# Substitutions in an antibody Fv against an archaeal cupin

The target, an archaeal cupin domain-containing protein: MKIFRYQEATEFEPIAGVRRRMLACGEKAQIVEYFLPKGTIFPLHMHPHEQTGFVERGVLRVSIGGQEYILGAGDGYYIPPNVEHSTTALEDCINVDVFSPPRDEYKDR

The starting Fv: VH: QVQLVQSGAEVKKPGASVKVSCKASGYTFTDKEMNWVRQAPGQGLEWMGNIFPGEGYTNYNEKFKNRVTMTRDTSTSTVYMELSSLRSEDTAVYYCARSIFDVLDYWGQGTLVTVSS VL: DIVMTQSPDSLAVSLGERATINCKSSQSYLDDEGTKSLVTWYQQKPGQPPKLLIYWTSKLASGVPDRFSGSGSGTDFTLTISSLQAEDVAVYYCQNNITLPITFGGGTKVEIK

A model of the two together, with the target as the first chain:
Amino acid sequence: MKIFRYQEATEFEPIAGVRRRMLACGEKAQIVEYFLPKGTIFPLHMHPHEQTGFVERGVLRVSIGGQEYILGAGDGYYIPPNVEHSTTALEDCINVDVFSPPRDEYKDR
Amino acid sequence: QVQLVQSGAEVKKPGASVKVSCKASGYTFTDKEMNWVRQAPGQGLEWMGNIFPGEGYTNYNEKFKNRVTMTRDTSTSTVYMELSSLRSEDTAVYYCARSIFDVLDYWGQGTLVTVSS
Amino acid sequence: DIVMTQSPDSLAVSLGERATINCKSSQSYLDDEGTKSLVTWYQQKPGQPPKLLIYWTSKLASGVPDRFSGSGSGTDFTLTISSLQAEDVAVYYCQNNITLPITFGGGTKVEIK
């Protein structure tokens, strides 16, 4: 059992202005917070980890499997393993993602 | 057979406005974004902004945000771009271009807008 | 805004020879676990709109001959025409896929030597 303090989370900056924090990590699930300045694009990619998440604040363009969606605060999404996806912040966004299994590369960064 | 057909060339005086149309066919109009890109004579490409036709949500390049308005009419599958307070440096060919993931896969034929005193 | 810098501004290549066009972005992604900077390439012939050539750095658009290829990573990207043909005389533009606003390189004019 482990408590994760927000102020102790390692903040990673994958591109100027974008912030990523691992908020919690267990054996089978991992919670990650993103702050995305308006205009941020996470390029098209895929990974074996299934991903669920939601938009806490802002407007997010999400592409999943070649279909585009516009999501606002409170809207959720599910990205199956190995499905191509991309996201764009159309306003400043905060979104929270849950990965299963955990992404090991996020544990140190 | 995706087609984007734009309205014809325009000649305007400084200070006027211009409204260019782009009629889409061959796909579901509300499924893709529509972008406007301009090209001054002998110059490169400049993105002006886009619109999501389903919801009408717009993103404008900061350079144009106070002078450009993009709208759509879903009943005619048509996107409009209006540029106000025209100056001579706004002389350009204006293109509409469809996108997914900001990849501009189909382009209209272009509309020459000439701004002269 | 992301600045896309193309080189050279113009290029003269003999028919059948290799043409290489470079594009450099002012930023890249620092995290490489399945995420990378993407570049799109367009071809524009005189009097015509631009035409999609390559997307996601290396994928050929439908109907584009396989003499065209794209590569690159980080901030450095390349468009290659392995054997220049007469119909390849055009201006080529790269486009940023890292952030909005969409920005383009200044263009590279390819001519027959």
């Amino acid at each position: 059992m482990k408590i994760f303090r927000y102020q102790e989370a390692t903040e990673f900056e994958p591109i100027a202005g974008v912030r990523r924090r691992m908020l919690a990590c267990g054996e089978k699930a991992q919670i990650v917070e993103y702050f995305l300045p308006k205009g941020t694009i996470f390029p098209l990619h895929m990974h074996p980890h299934e991903q669920t998440g939601f938009v806490e604040r802002g407007v997010l363009r999400v592409s999943i499997g070649g279909q585009e969606y516009i999501l606002g605060a409170g809207d959720g999404y599910y990205i199956p393993p190995n499905v191509e996806h991309s996201t764009t912040a159309l306003e400043d966004c905060i979104n929270v993602d849950v990965f299963s299994p955990p992404r090991d590369e996020y544990k140190d960064r | 057979q995706v087609q984007l057909v734009q309205s014809g060339a325009e000649v305007k005086k400084p200070g006027a406005s211009v409204k260019v149309s782009c009629k889409a066919s061959g796909y579901t109009f509300t499924d893709k974004e529509m972008n406007w890109v301009r090209q001054a004579p002998g110059q490169g490409l400049e993105w002006m902004g886009n619109i999501f036709p389903g919801e009408g949500y717009t993103n404008y390049n900061e350079k144009f945000k106070n002078r450009v308005t993009m709208t759509r009419d879903t009943s005619t599958s048509t996107v409009y771009m209006e540029l106000s307070s025209l100056r001579s440096e706004d002389t350009a060919v204006y293109y509409c271009a469809r996108s997914i993931f900001d990849v501009l896969d189909y382009w209209g034929q272009g509309t020459l807008v000439t701004v002269s005193s | 805004d992301i600045v896309m810098t193309q080189s050279p501004d113009s290029l003269a290549v003999s028919l059948g020879e290799r043409a290489t066009i470079n594009c450099k972005s002012s930023q890249s992604y620092l995290d490489d676990e399945g995420t990378k900077s993407l570049v799109t390439w367009y071809q524009q012939k005189p009097g015509q709109p631009p035409k999609l050539l390559i997307y996601w750095t290396s994928k050929l658009a439908s109907g584009v001959p396989d003499r065209f290829s794209g590569s690159g990573s980080g901030t450095d990207f390349t468009l290659t025409i392995s054997s220049l043909q007469a119909e390849d005389v055009a201006v080529y533009y790269c486009q940023n896929n890292i952030t909005l606003p969409i920005t383009f390189g200044g263009g590279t004019k390819v001519e027959i030597k």

Binder residues carry HC (heavy chain) or LC (light chain), and unprefixed residues belong to the target. Numbering runs sequentially along each chain. Every structure and outcome here comes from computation, and no affinity has been measured.

The light chain covers a largely hydrophobic patch formed by the F12–I15 loop and the G39–L44 segment, which passes from strand into loop. The heavy chain meets strands bearing V59, R61, E68 and I70. Each step is compared with the running best, initially the starting Fv.

## Step 1: LC L38→Y and LC L100→G

LC L38 grazes P43 and L44, while LC L100 rests against G39, I41 and T88 and shares a backbone hydrogen bond with G39. The pair is predicted to destabilize the complex greatly, and no reliable pose emerges. Lost packing or crowding by tyrosine could be responsible.

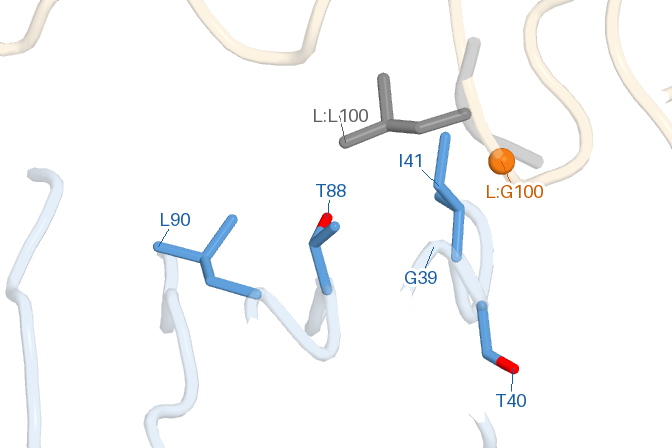
LC L100→G is overlaid on the earlier pose near G39, I41 and T88, with the old side chain gray, the new orange and the target blue. Here and below, any dashes link polar atoms that lie close in one sampled model; the description keeps to bonds found in a majority of the models.

## Step 2: HC D102→Y

HC D102, in CDR-H3, forms a salt bridge with R61. Tyrosine is predicted to destabilize the complex severely. The pose is uncertain, but a neutral ring presumably cannot replace the charge attraction.

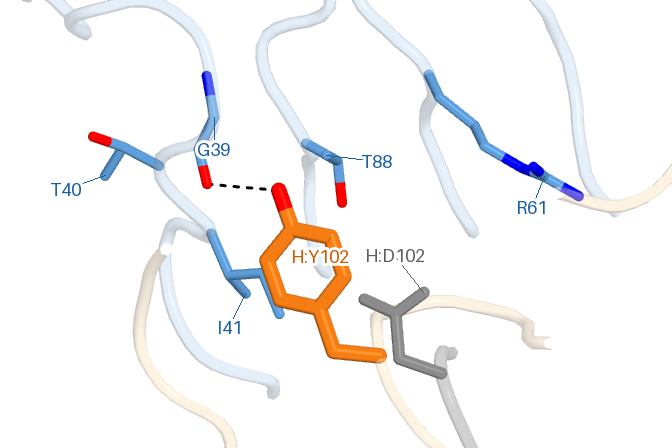
HC D102→Y is shown with I41, R61 and T88.

## Step 3: LC S28→N and LC I98→L

LC S28 brushes P14 and I15; LC I98 contacts I15 and pairs with the I41 backbone. Together the substitutions are predicted to destabilize the complex. Without a dependable pose, the cause remains open.

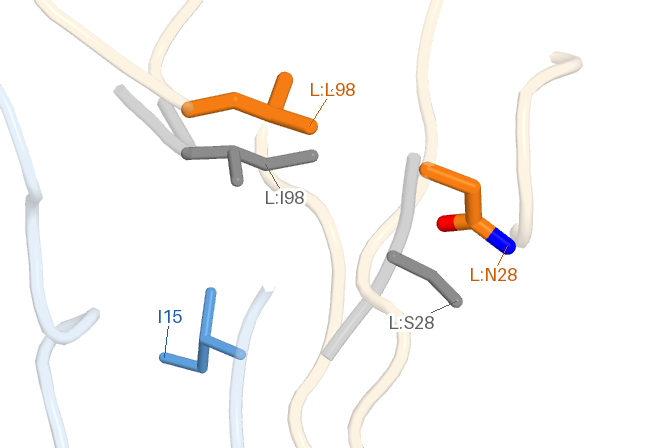
LC I98→L and LC S28→N appear with I15.

## Step 4: HC E33→D and LC L100→P

HC E33 forms a salt bridge with R61 near the like-charged E68, and LC L100 bonds to the G39 backbone. A large destabilization is predicted, with no trustworthy pose. Aspartate may fall short of R61, or proline, which lacks an amide hydrogen, may disrupt backbone pairing.

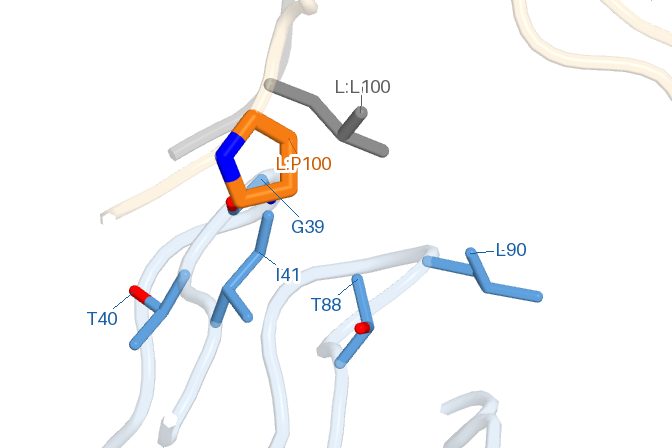
LC L100→P is overlaid on the earlier pose near G39, I41 and T88.

## Step 5: LC Y29→F and LC N97→S

LC Y29 lies among P14, I15, F42 and P43 and hydrogen-bonds to the backbone of I41, which LC N97 only grazes. This step is predicted to destabilize the complex. The new contacts are uncertain, so the loss cannot be pinned on the missing tyrosine hydroxyl.

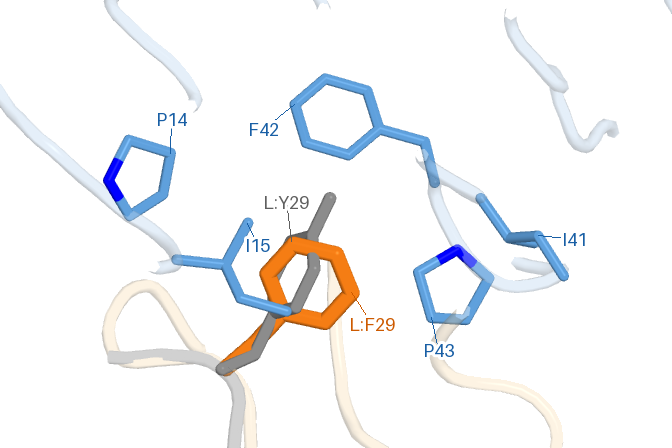
LC Y29→F is shown with P14, I15 and I41–P43.

## Step 6: HC I100→T and LC L30→F

HC I100 lightly touches G66 and E68, while LC L30 bonds backbone to backbone with P14. Predicted stability is essentially unchanged, and the running best stays. Both new residues make only glancing contact. LC Y29 loses its bond to I41, suggesting that this bond is dispensable.

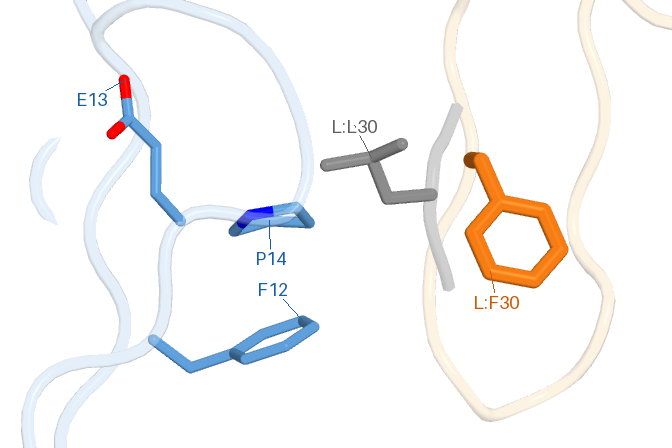
LC L30→F appears with F12, E13 and P14.

## Step 7: HC D102→G

This substitution removes the side chain that pairs with R61. It is predicted to destabilize the complex greatly, leaving no reliable pose. Since glycine and tyrosine fare alike, lost charge is a likelier cause than crowding.

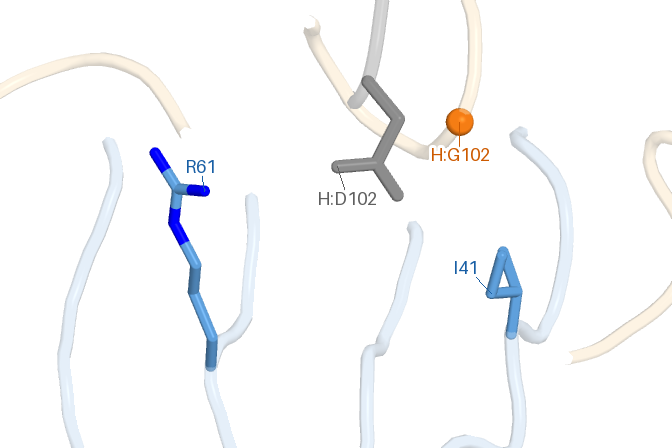
HC D102→G is shown with I41 and R61.

## Step 8: HC F52→M and LC G34→I

HC F52 lies against R61, I70 and L90, whereas LC G34 has no lasting contact. The complex is predicted to be about as stable as before, and neither substitution is kept. Methionine loses R61 while isoleucine reaches P43, changes that may be minor or may cancel.

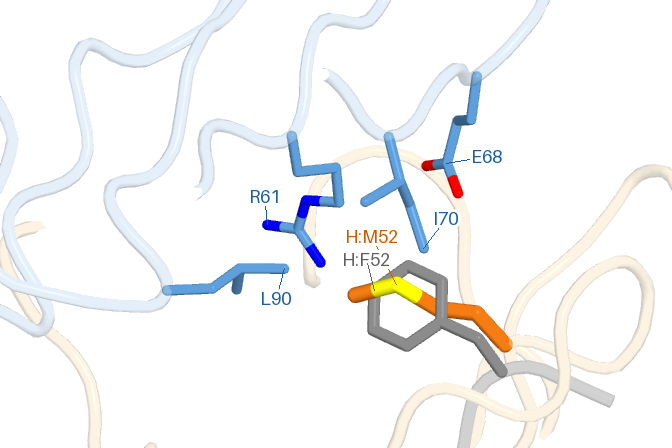
HC F52→M appears with R61, E68, I70 and L90.

## Step 9: LC G34→L and LC T99→M

LC G34, in CDR-L1, offers no side chain, and LC T99, in CDR-L3, skims I15, G39 and I41. The pair is predicted to stabilize the complex and enters the running best. Leucine meets F42 and P43, and methionine meets G39 and T40. Either or both may help by burying more surface.

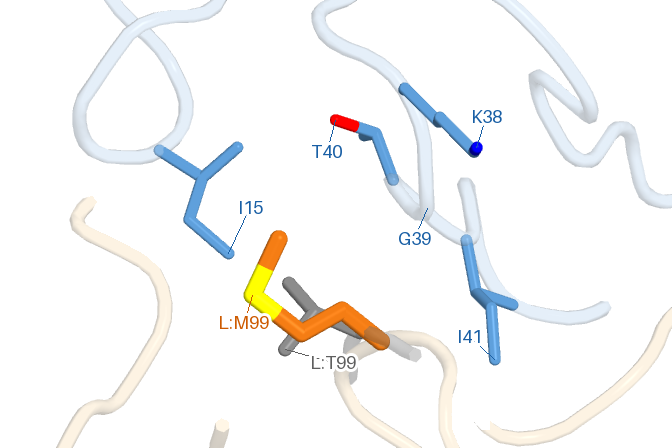
LC T99→M is shown with I15 and K38–I41.

## Step 10: HC F52→Q and LC Y29→M

HC F52 now contacts E68 and I70; LC Y29 contacts I15 and P43 and bonds to I41. Replacing both is predicted to destabilize the complex. Glutamine retains only I70, and methionine keeps the packing without the bond. Flexible chains may fill these sites less well than rings.

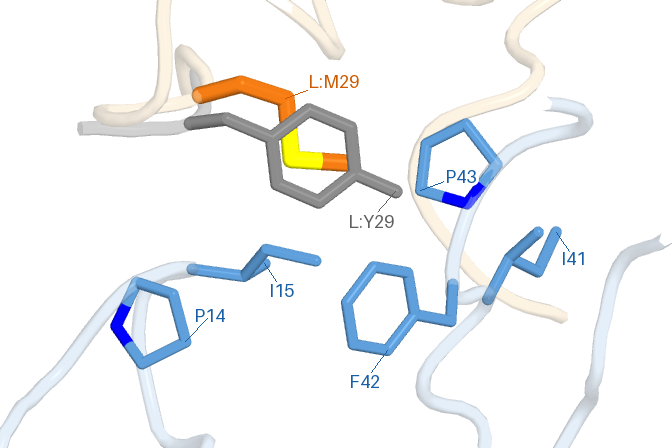
LC Y29→M appears with I15, I41 and P43.

## Step 11: HC D102→L and LC Y29→S

HC D102 still pairs with R61, and LC Y29 sits against I15 and P43. The prediction is a severe destabilization, with the pose unresolved. Losing the charge, the ring or both could account for it.

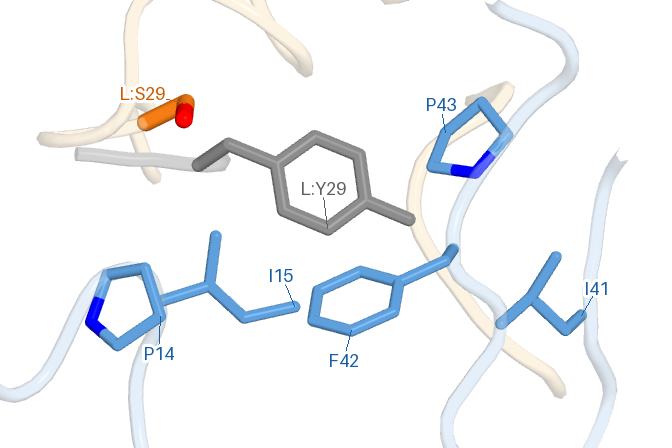
LC Y29→S is shown with I15, F42 and P43.

## Step 12: LC Y29→W and LC E33→D

LC Y29 touches I15, P43 and the I41 backbone, while LC E33 has no steady partner in the running best. These substitutions are predicted to stabilize the complex and are carried forward. Tryptophan gives up the hydrogen bond but spans P14, I15, V18, T40, F42 and P43. Aspartate forms a salt bridge with R103, although E105 is close. Broader packing and the new charge pair may both contribute.

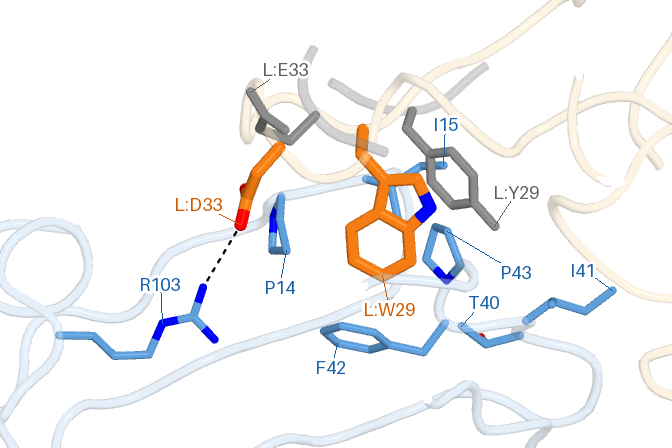
LC Y29→W and LC E33→D appear with P14, I15, T40–P43 and R103.

## Step 13: LC N97→L

LC N97 makes marginal contact with I41. Leucine is predicted to stabilize the complex and joins the running best. Its own contact stays marginal, but HC I100 and HC F101 settle against R61, and HC E33 is no longer close to E68. The benefit is probably indirect, through loop positioning.

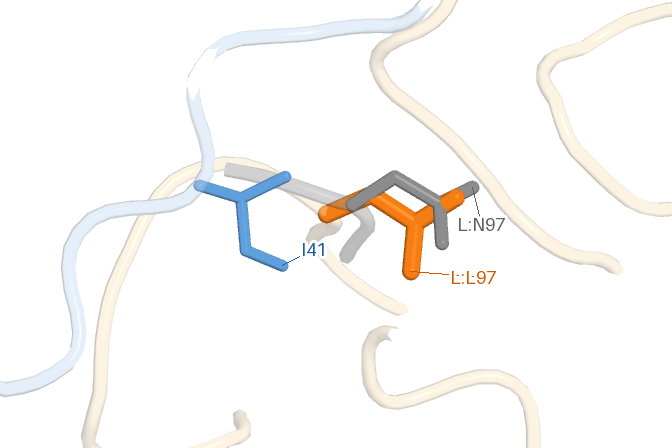
LC N97→L is shown with I41.

## Step 14: LC L30→N and LC M99→T

LC L30 covers F12 and P14, and LC M99 now touches I15. The pair is predicted to destabilize the complex greatly. Asparagine keeps the backbone bond to P14 but loses F12, threonine trades I15 for a hydrogen bond to G39, and CDR-H3 loses packing against R61. Polar groups seem to compensate poorly for hydrophobic contact here.

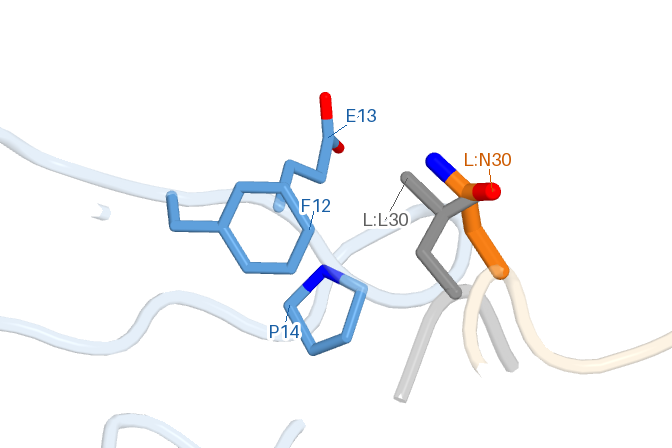
LC L30→N appears with F12, E13 and P14.

## Step 15: LC S28→L and LC L34→N

LC S28 skims P14 and I15, while LC L34 rests on F42, P43 and H45. A large destabilization is predicted. LC L28 adds no packing, LC N34 loses steady contact, and the pose shifts. Removing LC L34 is the likelier cause, though it is not tested alone.

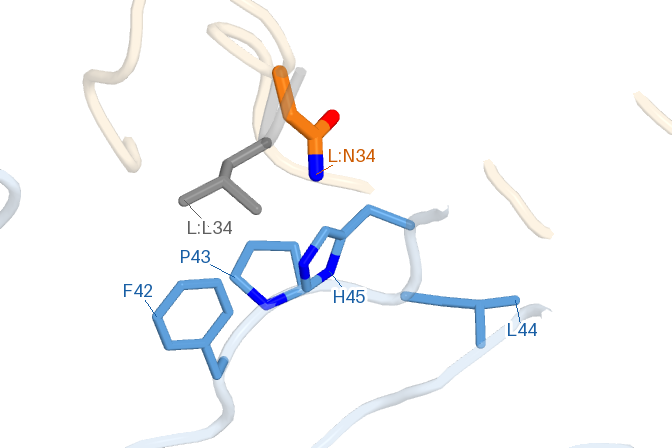
LC L34→N is shown with F42–H45.

## Step 16: HC Y57→S

HC Y57, in CDR-H2, contacts V59 and hydrogen-bonds to E91. Serine leaves predicted stability about the same and is not adopted. It makes no lasting contact, so the tyrosine's interactions apparently contribute little.

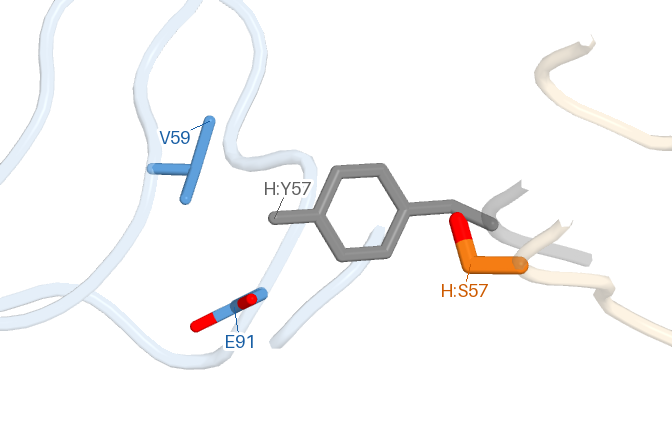
HC Y57→S appears with V59 and E91.

## Step 17: LC I98→K

LC I98 shares a backbone hydrogen bond with I41. Lysine is predicted to destabilize the complex severely. The bond survives, but CDR-H3 loses packing against R61 and V62, and HC E33 again approaches E68. A charge beside the hydrophobic patch may unsettle the wider interface.

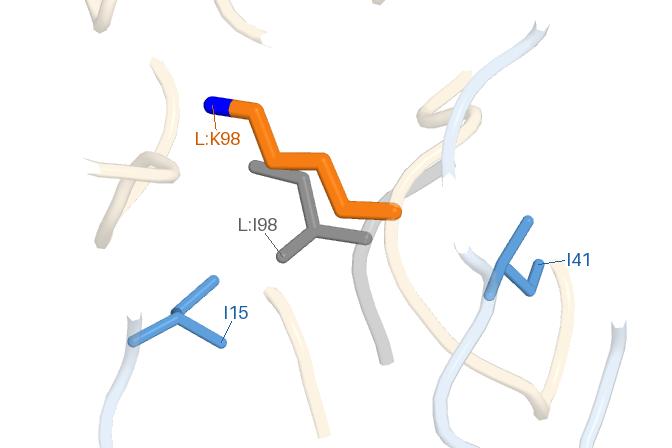
LC I98→K is shown with I15 and I41.

## The final design: LC Y29→W, E33→D, G34→L, N97→L and T99→M

The best design overall comes from step 13: VH: QVQLVQSGAEVKKPGASVKVSCKASGYTFTDKEMNWVRQAPGQGLEWMGNIFPGEGYTNYNEKFKNRVTMTRDTSTSTVYMELSSLRSEDTAVYYCARSIFDVLDYWGQGTLVTVSS VL: DIVMTQSPDSLAVSLGERATINCKSSQSWLDDDLTKSLVTWYQQKPGQPPKLLIYWTSKLASGVPDRFSGSGSGTDFTLTISSLQAEDVAVYYCQNLIMLPITFGGGTKVEIK

Its five substitutions together are predicted to stabilize the complex greatly relative to the start, and the interface is modelled with confidence.

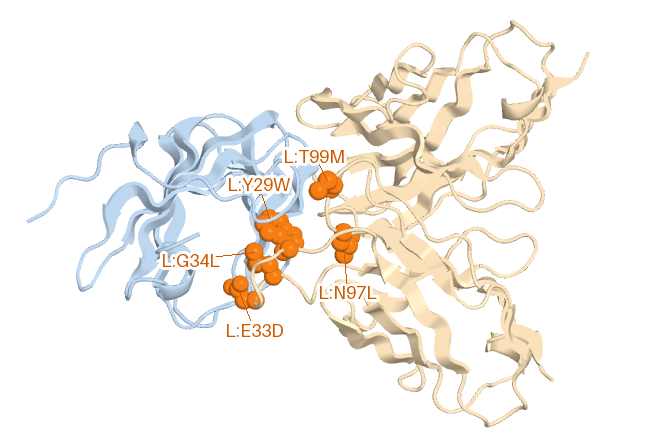
The final complex shows the target pale blue, the binder pale orange and the substituted side chains as orange spheres.

## What this target wants from a binder

The predictions favor broad hydrophobic coverage of F12–I15 and F42–H45, with a large aromatic at LC 29, leucine at LC 34 and nonpolar residues at LC 30 and LC 97–99. Backbone bonds from LC 30, LC 98 and LC 100 to P14, I41 and G39 accompany this packing, and acids at LC 31 and LC 33 meet nearby arginines. Among these light-chain positions, only LC 97 and LC 98 are tested singly.

In the heavy chain, the predictions favor hydrophobic HC I100 and HC F101 against R61, and aspartate at HC 102. That aspartate pairs with R61 in earlier models, although in the final one it lies against I41 instead. HC 57 tolerates serine.

The predictions argue against removing the HC 102 acid or placing lysine at LC 98. Paired substitutions also caution against asparagine at LC 30 or LC 34, losing the ring at LC 29, and glycine or proline at LC 100.